# Recognizing a helical face of a metal/formaldehyde-sensitive repressor

The target, a metal/formaldehyde-sensitive transcriptional repressor from Pseudomonadota, presents a largely helical surface on which nonpolar side chains lie among polar and charged ones. A binder must cover the first kind while compensating the second for any water it displaces. The candidate is a 68-residue minibinder that lays two helices against this surface. All structures and binding effects here are evaluated by computation, not measured.

Target sequence: MAHAVAEKQKLLNRVRRLRGQVDAIERALIADESCGDVMRIVTATRGAINGIMAEVVNGHIQAHMVDANRTPTEAERNAALELVDVLHTYIK

Starting binder: MSELDLFLEIIDELAEGVRNDYREAARLAKASGEEVDEEEIEEYADEADRRITTAGGRFYRARKEAEQ

Every swap is made in the binder, and each variant is compared with its parent, the best design up to that point.

## Phe7 to Arg, Tyr44 to Val

Should arginine be put in place of Phe7 and valine in place of Tyr44, predicted recognition of the target deteriorates sharply. In the parent, Phe7 lies against the target's Val57, His60, Ile61 and Leu83, and Tyr44 against its Tyr90. The variant yields no reliable bound structure. Either a charge in a mostly nonpolar patch or the loss of aromatic cover for Tyr90 could be responsible.

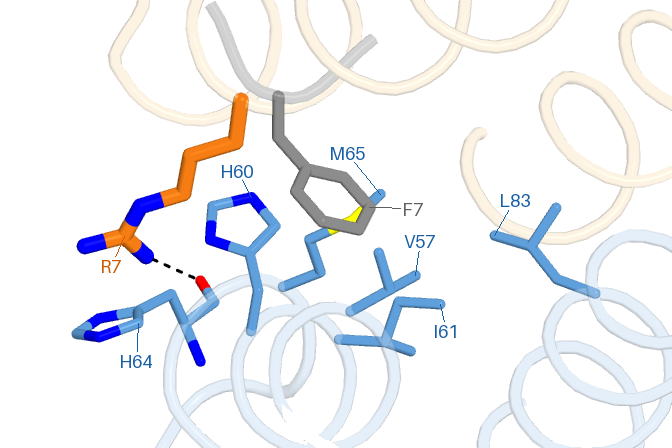
Arginine (orange) in place of Phe7 (gray), with target residues in blue, including Val57, His60, Ile61 and Leu83. In every panel, a dashed line is a polar contact in that particular model; the text counts only contacts that most of the models share.

## Ala48 to Lys

Modeling suggests that, with lysine in place of Ala48, the binder roughly retains its affinity. Like alanine, the lysine touches the target's Tyr90, and it adds a hydrogen bond to that residue's backbone. The binder's Tyr22 loses its own bond to that backbone, however, so the gain may be only an exchange. The parent stays.

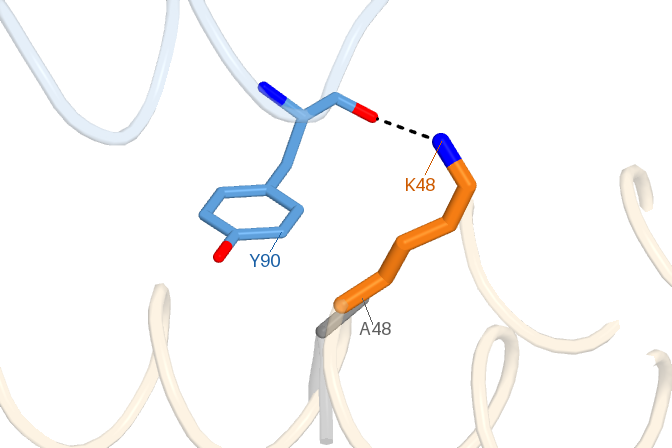
Lysine in place of Ala48, beside the target's Tyr90.

## Gly17 to Ser

For serine in place of Gly17, the predicted effect on binding is favorable. Glycine, on the first helix, only grazes the target's Asn50, whereas serine forms a hydrogen bond with it. A small hydroxyl plausibly suits this amide, supplying a partner without demanding much room. The variant becomes the parent.

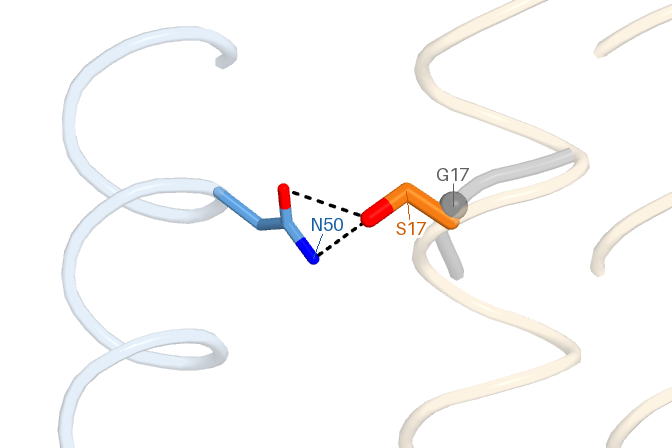
Serine in place of Gly17, beside the target's Asn50.

## Leu14 to Tyr, Ala48 to Lys

If the binder is given tyrosine in place of Leu14 and lysine in place of Ala48, it is expected to bind far worse. Leu14 sits among the target's Asn50, Met53, Ala54 and Ile91, and after the swaps the model cannot place the binder with confidence. Because Lys48 alone was tolerated in the earlier parent, suspicion falls on the tyrosine, whose rigid ring may not fit.

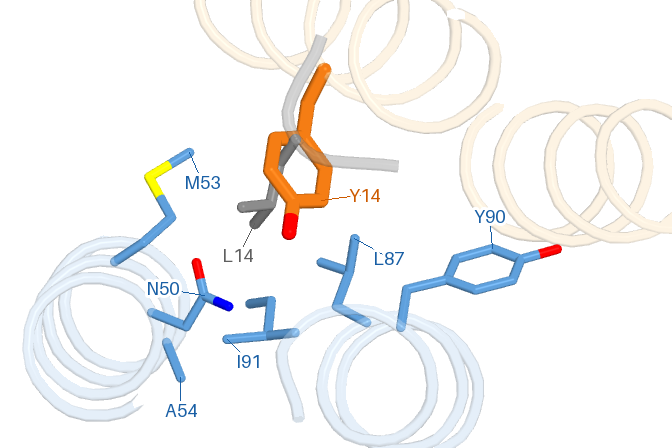
Tyrosine in place of Leu14, with the target's Asn50, Met53, Ala54 and Ile91.

## Asp21 to Ser

In silico, affinity with serine in place of Asp21 is on par with the parent's. Serine preserves the hydrogen bond to the target's Asn50 but gives up the salt bridge to its Arg46. That ion pair apparently contributes little, perhaps because water competes for both charges. The swap is not kept.

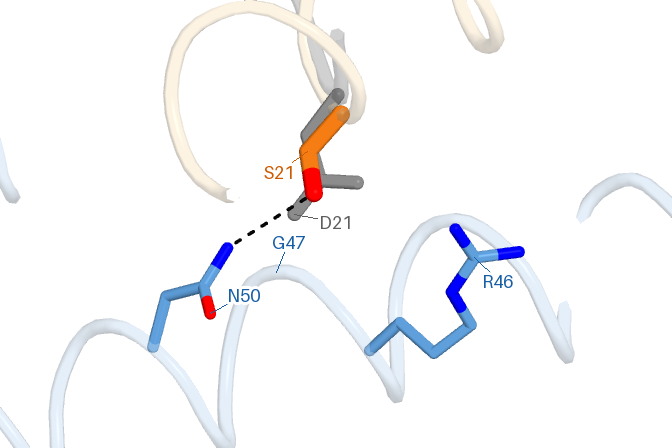
Serine in place of Asp21, with the target's Arg46, Gly47 and Asn50.

## Leu14 to Ser, Val18 to Trp

Evaluating serine in place of Leu14 with tryptophan in place of Val18 gives much poorer predicted binding. The two original side chains, a helical turn apart, both touch the target's Ile91, and no dependable complex emerges without them. Serine may leave a cavity, tryptophan may crowd its neighbors, or both.

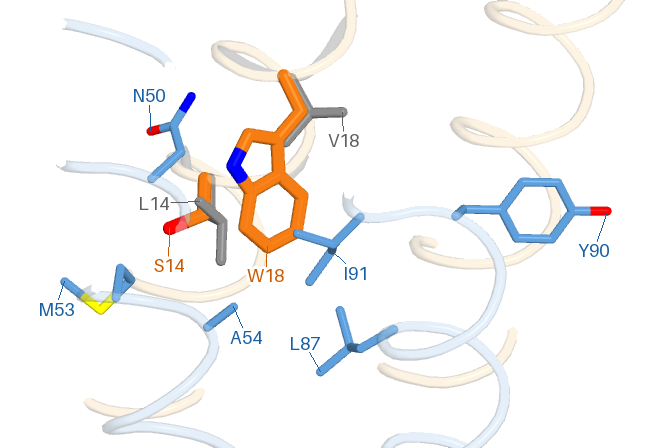
Serine in place of Leu14 and tryptophan in place of Val18, near the target's Asn50, Met53 and Ile91.

## Leu14 to Met, Ala62 to Ile

Should the binder receive methionine in place of Leu14 and isoleucine in place of Ala62, modeled recognition deteriorates. Methionine holds the target's Met53 and Ala54 and reaches its Val57, but leaves Asn50 and Ile91. Isoleucine touches the target's Ala75 and Glu76, just as alanine does. The shifted packing at position 14 is a possible cause, though neither swap is isolated.

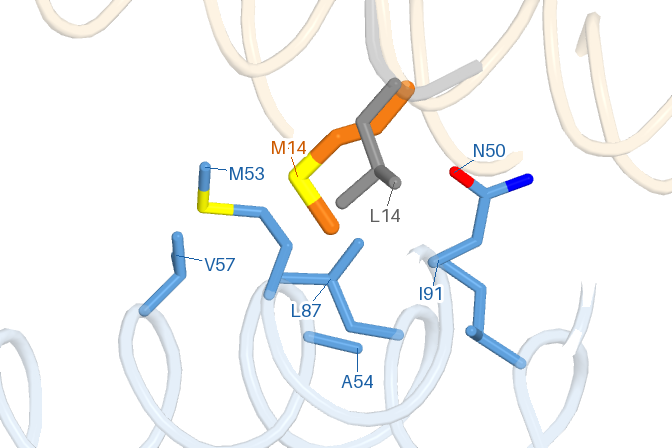
Methionine in place of Leu14, with the target's Asn50, Met53, Ala54, Val57 and Ile91.

## Ala55 to Val

Modeling suggests that, with valine in place of Ala55, the binder loses much of its affinity. Alanine, on the second helix, rests on the target's Leu83 and Val86. Valine keeps Leu83 but meets Glu82 instead of Val86, and the binder's Glu47 no longer packs against the target's Tyr90. Branching so near the backbone may wedge closely fitted helices apart. The parent stands.

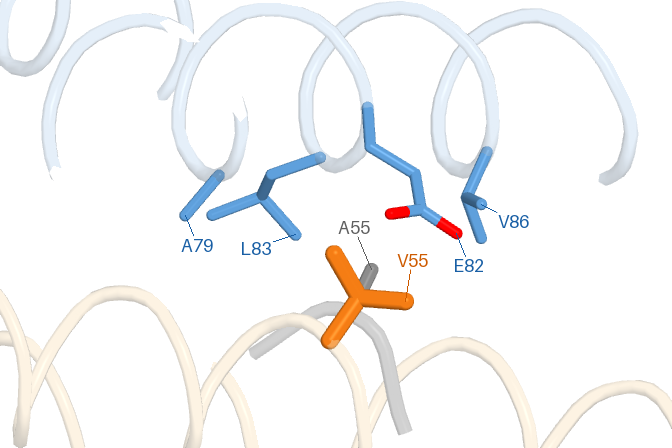
Valine in place of Ala55, with the target's Glu82, Leu83 and Val86.

## Leu14 to Ile, Phe59 to Trp

For isoleucine in place of Leu14 and tryptophan in place of Phe59, the computed effect on binding is strongly unfavorable. Isoleucine retains only the target's Met53, losing Asn50, Ala54 and Ile91, which hints that shape matters even between isomers. Tryptophan keeps the target's Ala79, Ala80 and Leu83 and adds its Ile61, while the binder's Phe7 loses touch with that residue. Either swap may contribute.

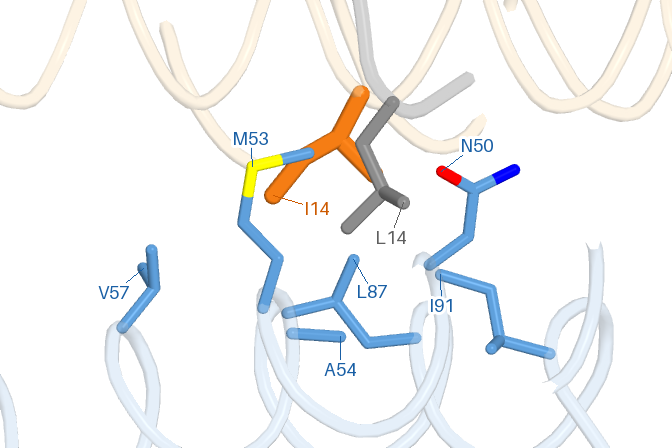
Isoleucine in place of Leu14, with the target's Asn50, Met53, Ala54 and Ile91.

## Phe7 to Leu, Phe59 to Tyr

If the binder is given leucine in place of Phe7 and tyrosine in place of Phe59, it is predicted to bind better. Leucine stays on the target's Val57 and His60 but releases Ile61, which tyrosine picks up alongside Ala79, Ala80 and Leu83. The binder's Glu3 also gains a hydrogen bond to the target's His60. The smaller residue may make room for the larger, but the credit cannot be divided. Both pass into the new parent.

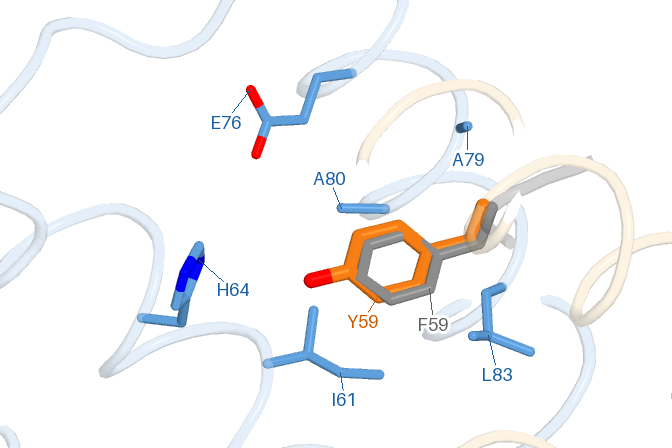
Tyrosine in place of Phe59, with the target's Ile61, Ala79, Ala80 and Leu83.

## Asp21 to His, Glu24 to Asp

In silico, affinity with histidine in place of Asp21 and aspartate in place of Glu24 improves over the parent's. Position 21 gives up its links to the target's Arg46 and Asn50; the histidine instead lies against Thr43 and Gly47 and hydrogen-bonds to the Thr43 backbone. Asp24 lacks the glutamate's bond to Thr43 but maintains its salt bridge to Arg46. Plausibly one acid suffices for the arginine, while a ring covers the surface that glycine leaves open. The pair is carried forward.

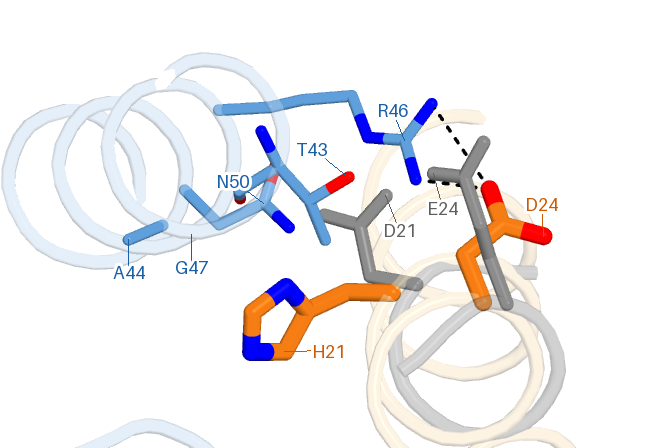
Histidine in place of Asp21 and aspartate in place of Glu24, with the target's Thr43, Arg46, Gly47 and Asn50.

## Tyr44 to Met, Ala62 to Trp

Evaluating methionine in place of Tyr44 with tryptophan in place of Ala62 points to far weaker predicted binding. Methionine leaves the target's Tyr90 and finds no lasting partner, while position 62 shifts from the target's Glu76 to its Ala75. The binder's His21 also loses its backbone hydrogen bond. Lost ring packing, added bulk or both may unsettle the interface.

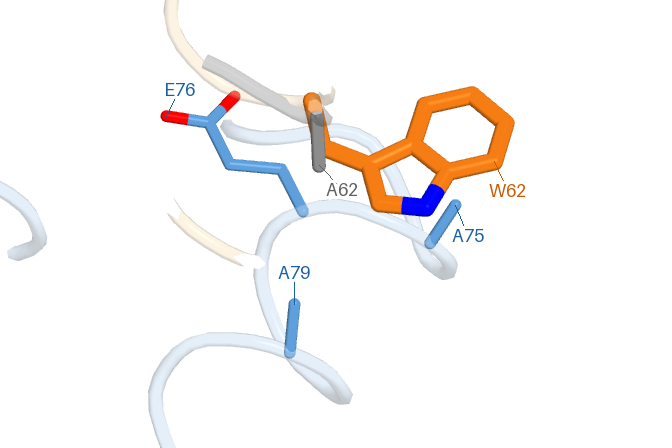
Tryptophan in place of Ala62, with the target's Ala75, Glu76 and Ala79.

## Ala55 to Met, Arg63 to Ser

Should methionine be put in place of Ala55 and serine in place of Arg63, predicted recognition deteriorates. Methionine keeps the target's Leu83 and Val86 and adds Glu82, but the salt bridge from the binder's Arg58 to Glu82 disappears. Serine hydrogen-bonds to the target's Glu76, yet loses the arginine's packing and hydrogen bond with His64. Either loss could explain the decline.

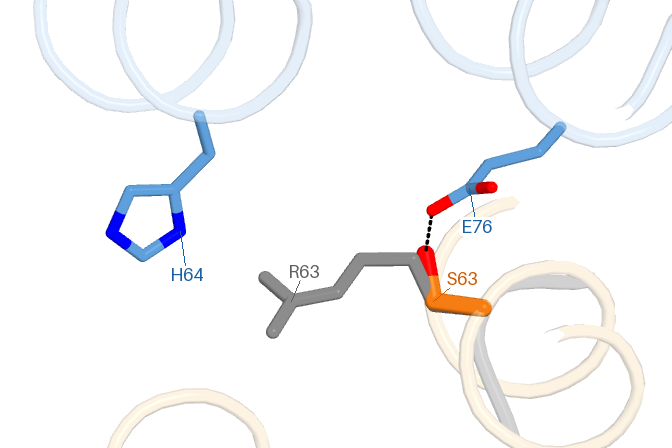
Serine in place of Arg63, with the target's His64 and Glu76.

## Arg51 to Tyr, Arg63 to Asn

Modeling suggests that, with tyrosine in place of Arg51 and asparagine in place of Arg63, the binder suffers a large loss of affinity. Tyrosine still touches the target's Tyr90 but forfeits the hydrogen bond to it and the contact with Val86. Asparagine meets the target's Glu76 but not His64. Each arginine offers a long, flexible stem and a hydrogen-bonding tip, a combination these replacements seem unable to reproduce.

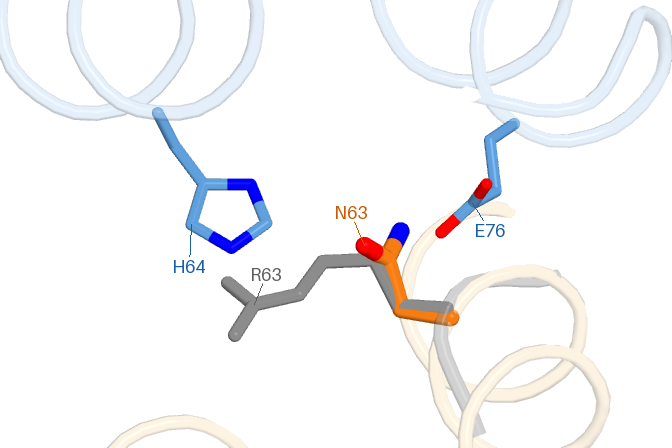
Asparagine in place of Arg63, with the target's His64 and Glu76.

## Glu3 to Asp, Ala48 to Leu

For aspartate in place of Glu3 and leucine in place of Ala48, the expected effect on binding is unfavorable. The shorter acid loses its hold on the target's His60. Leucine touches the target's Tyr90 as alanine does, but the binder's Tyr22, Tyr44 and Glu47 each lose an interaction with that residue. Since lysine is tolerated at position 48, length alone is an unlikely explanation; leucine's branching or the lost His60 bond may matter more.

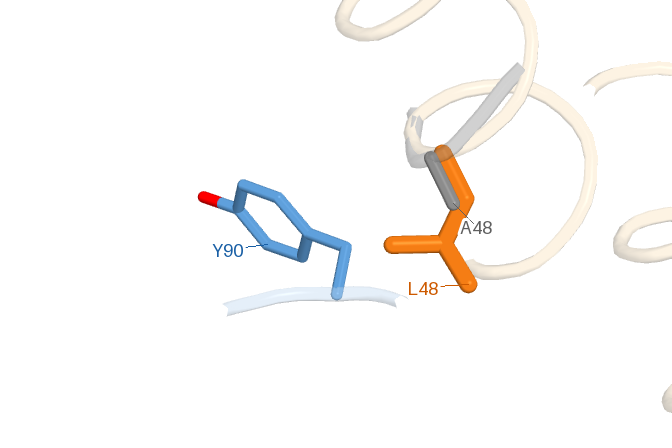
Leucine in place of Ala48, beside the target's Tyr90.

## Tyr44 to Phe

If the binder is given phenylalanine in place of Tyr44, it is predicted to bind about as well as before. Both rings lie against the target's Tyr90, so the hydroxyl appears dispensable. The parent is retained.

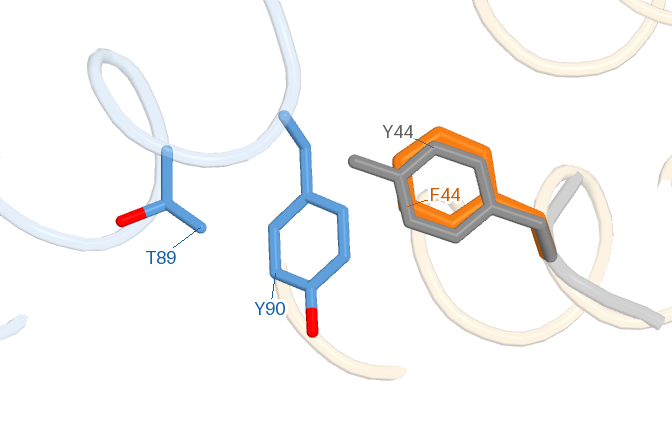
Phenylalanine in place of Tyr44, with the target's Thr89 and Tyr90.

## What the target asks of a binder

The best design carries Leu7, Ser17, His21, Asp24 and Tyr59. Its interface is modeled with confidence, and it is predicted to bind far better than the starting design.

Final binder: MSELDLLLEIIDELAESVRNHYRDAARLAKASGEEVDEEEIEEYADEADRRITTAGGRYYRARKEAEQ

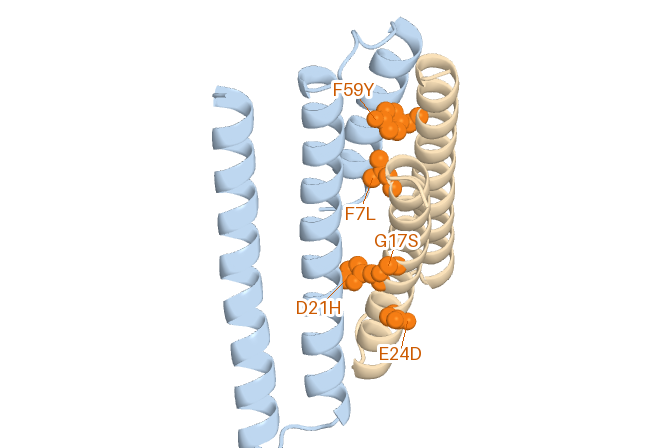
The final complex, with the target pale blue, the binder pale orange and the side chains that differ from the start as orange spheres.

The predictions favor a closely fitted nonpolar core. On the binder, that means leucine at 14 against the target's Met53, Ala54 and Ile91, alanine at 55 against its Leu83 and Val86, and leucine at 7 paired with tyrosine at 59 across its Val57, Ile61 and Leu83. Around the target's Tyr90, they favor an aromatic ring at binder position 44 and arginine at 51, with alanine sufficient at 48.

At the polar margins, they favor Ser17 for the target's Asn50, His21 with Asp24 for its Thr43 and Arg46, Glu3 for its His60, and Arg63 for its His64.

The clearest thing to avoid is valine at binder position 55. Replacing Leu14, enlarging Ala62, shortening Arg63, putting arginine at 7 or removing the ring at 44 also accompanies weaker predicted binding, though always alongside a second swap, so these cautions are less certain.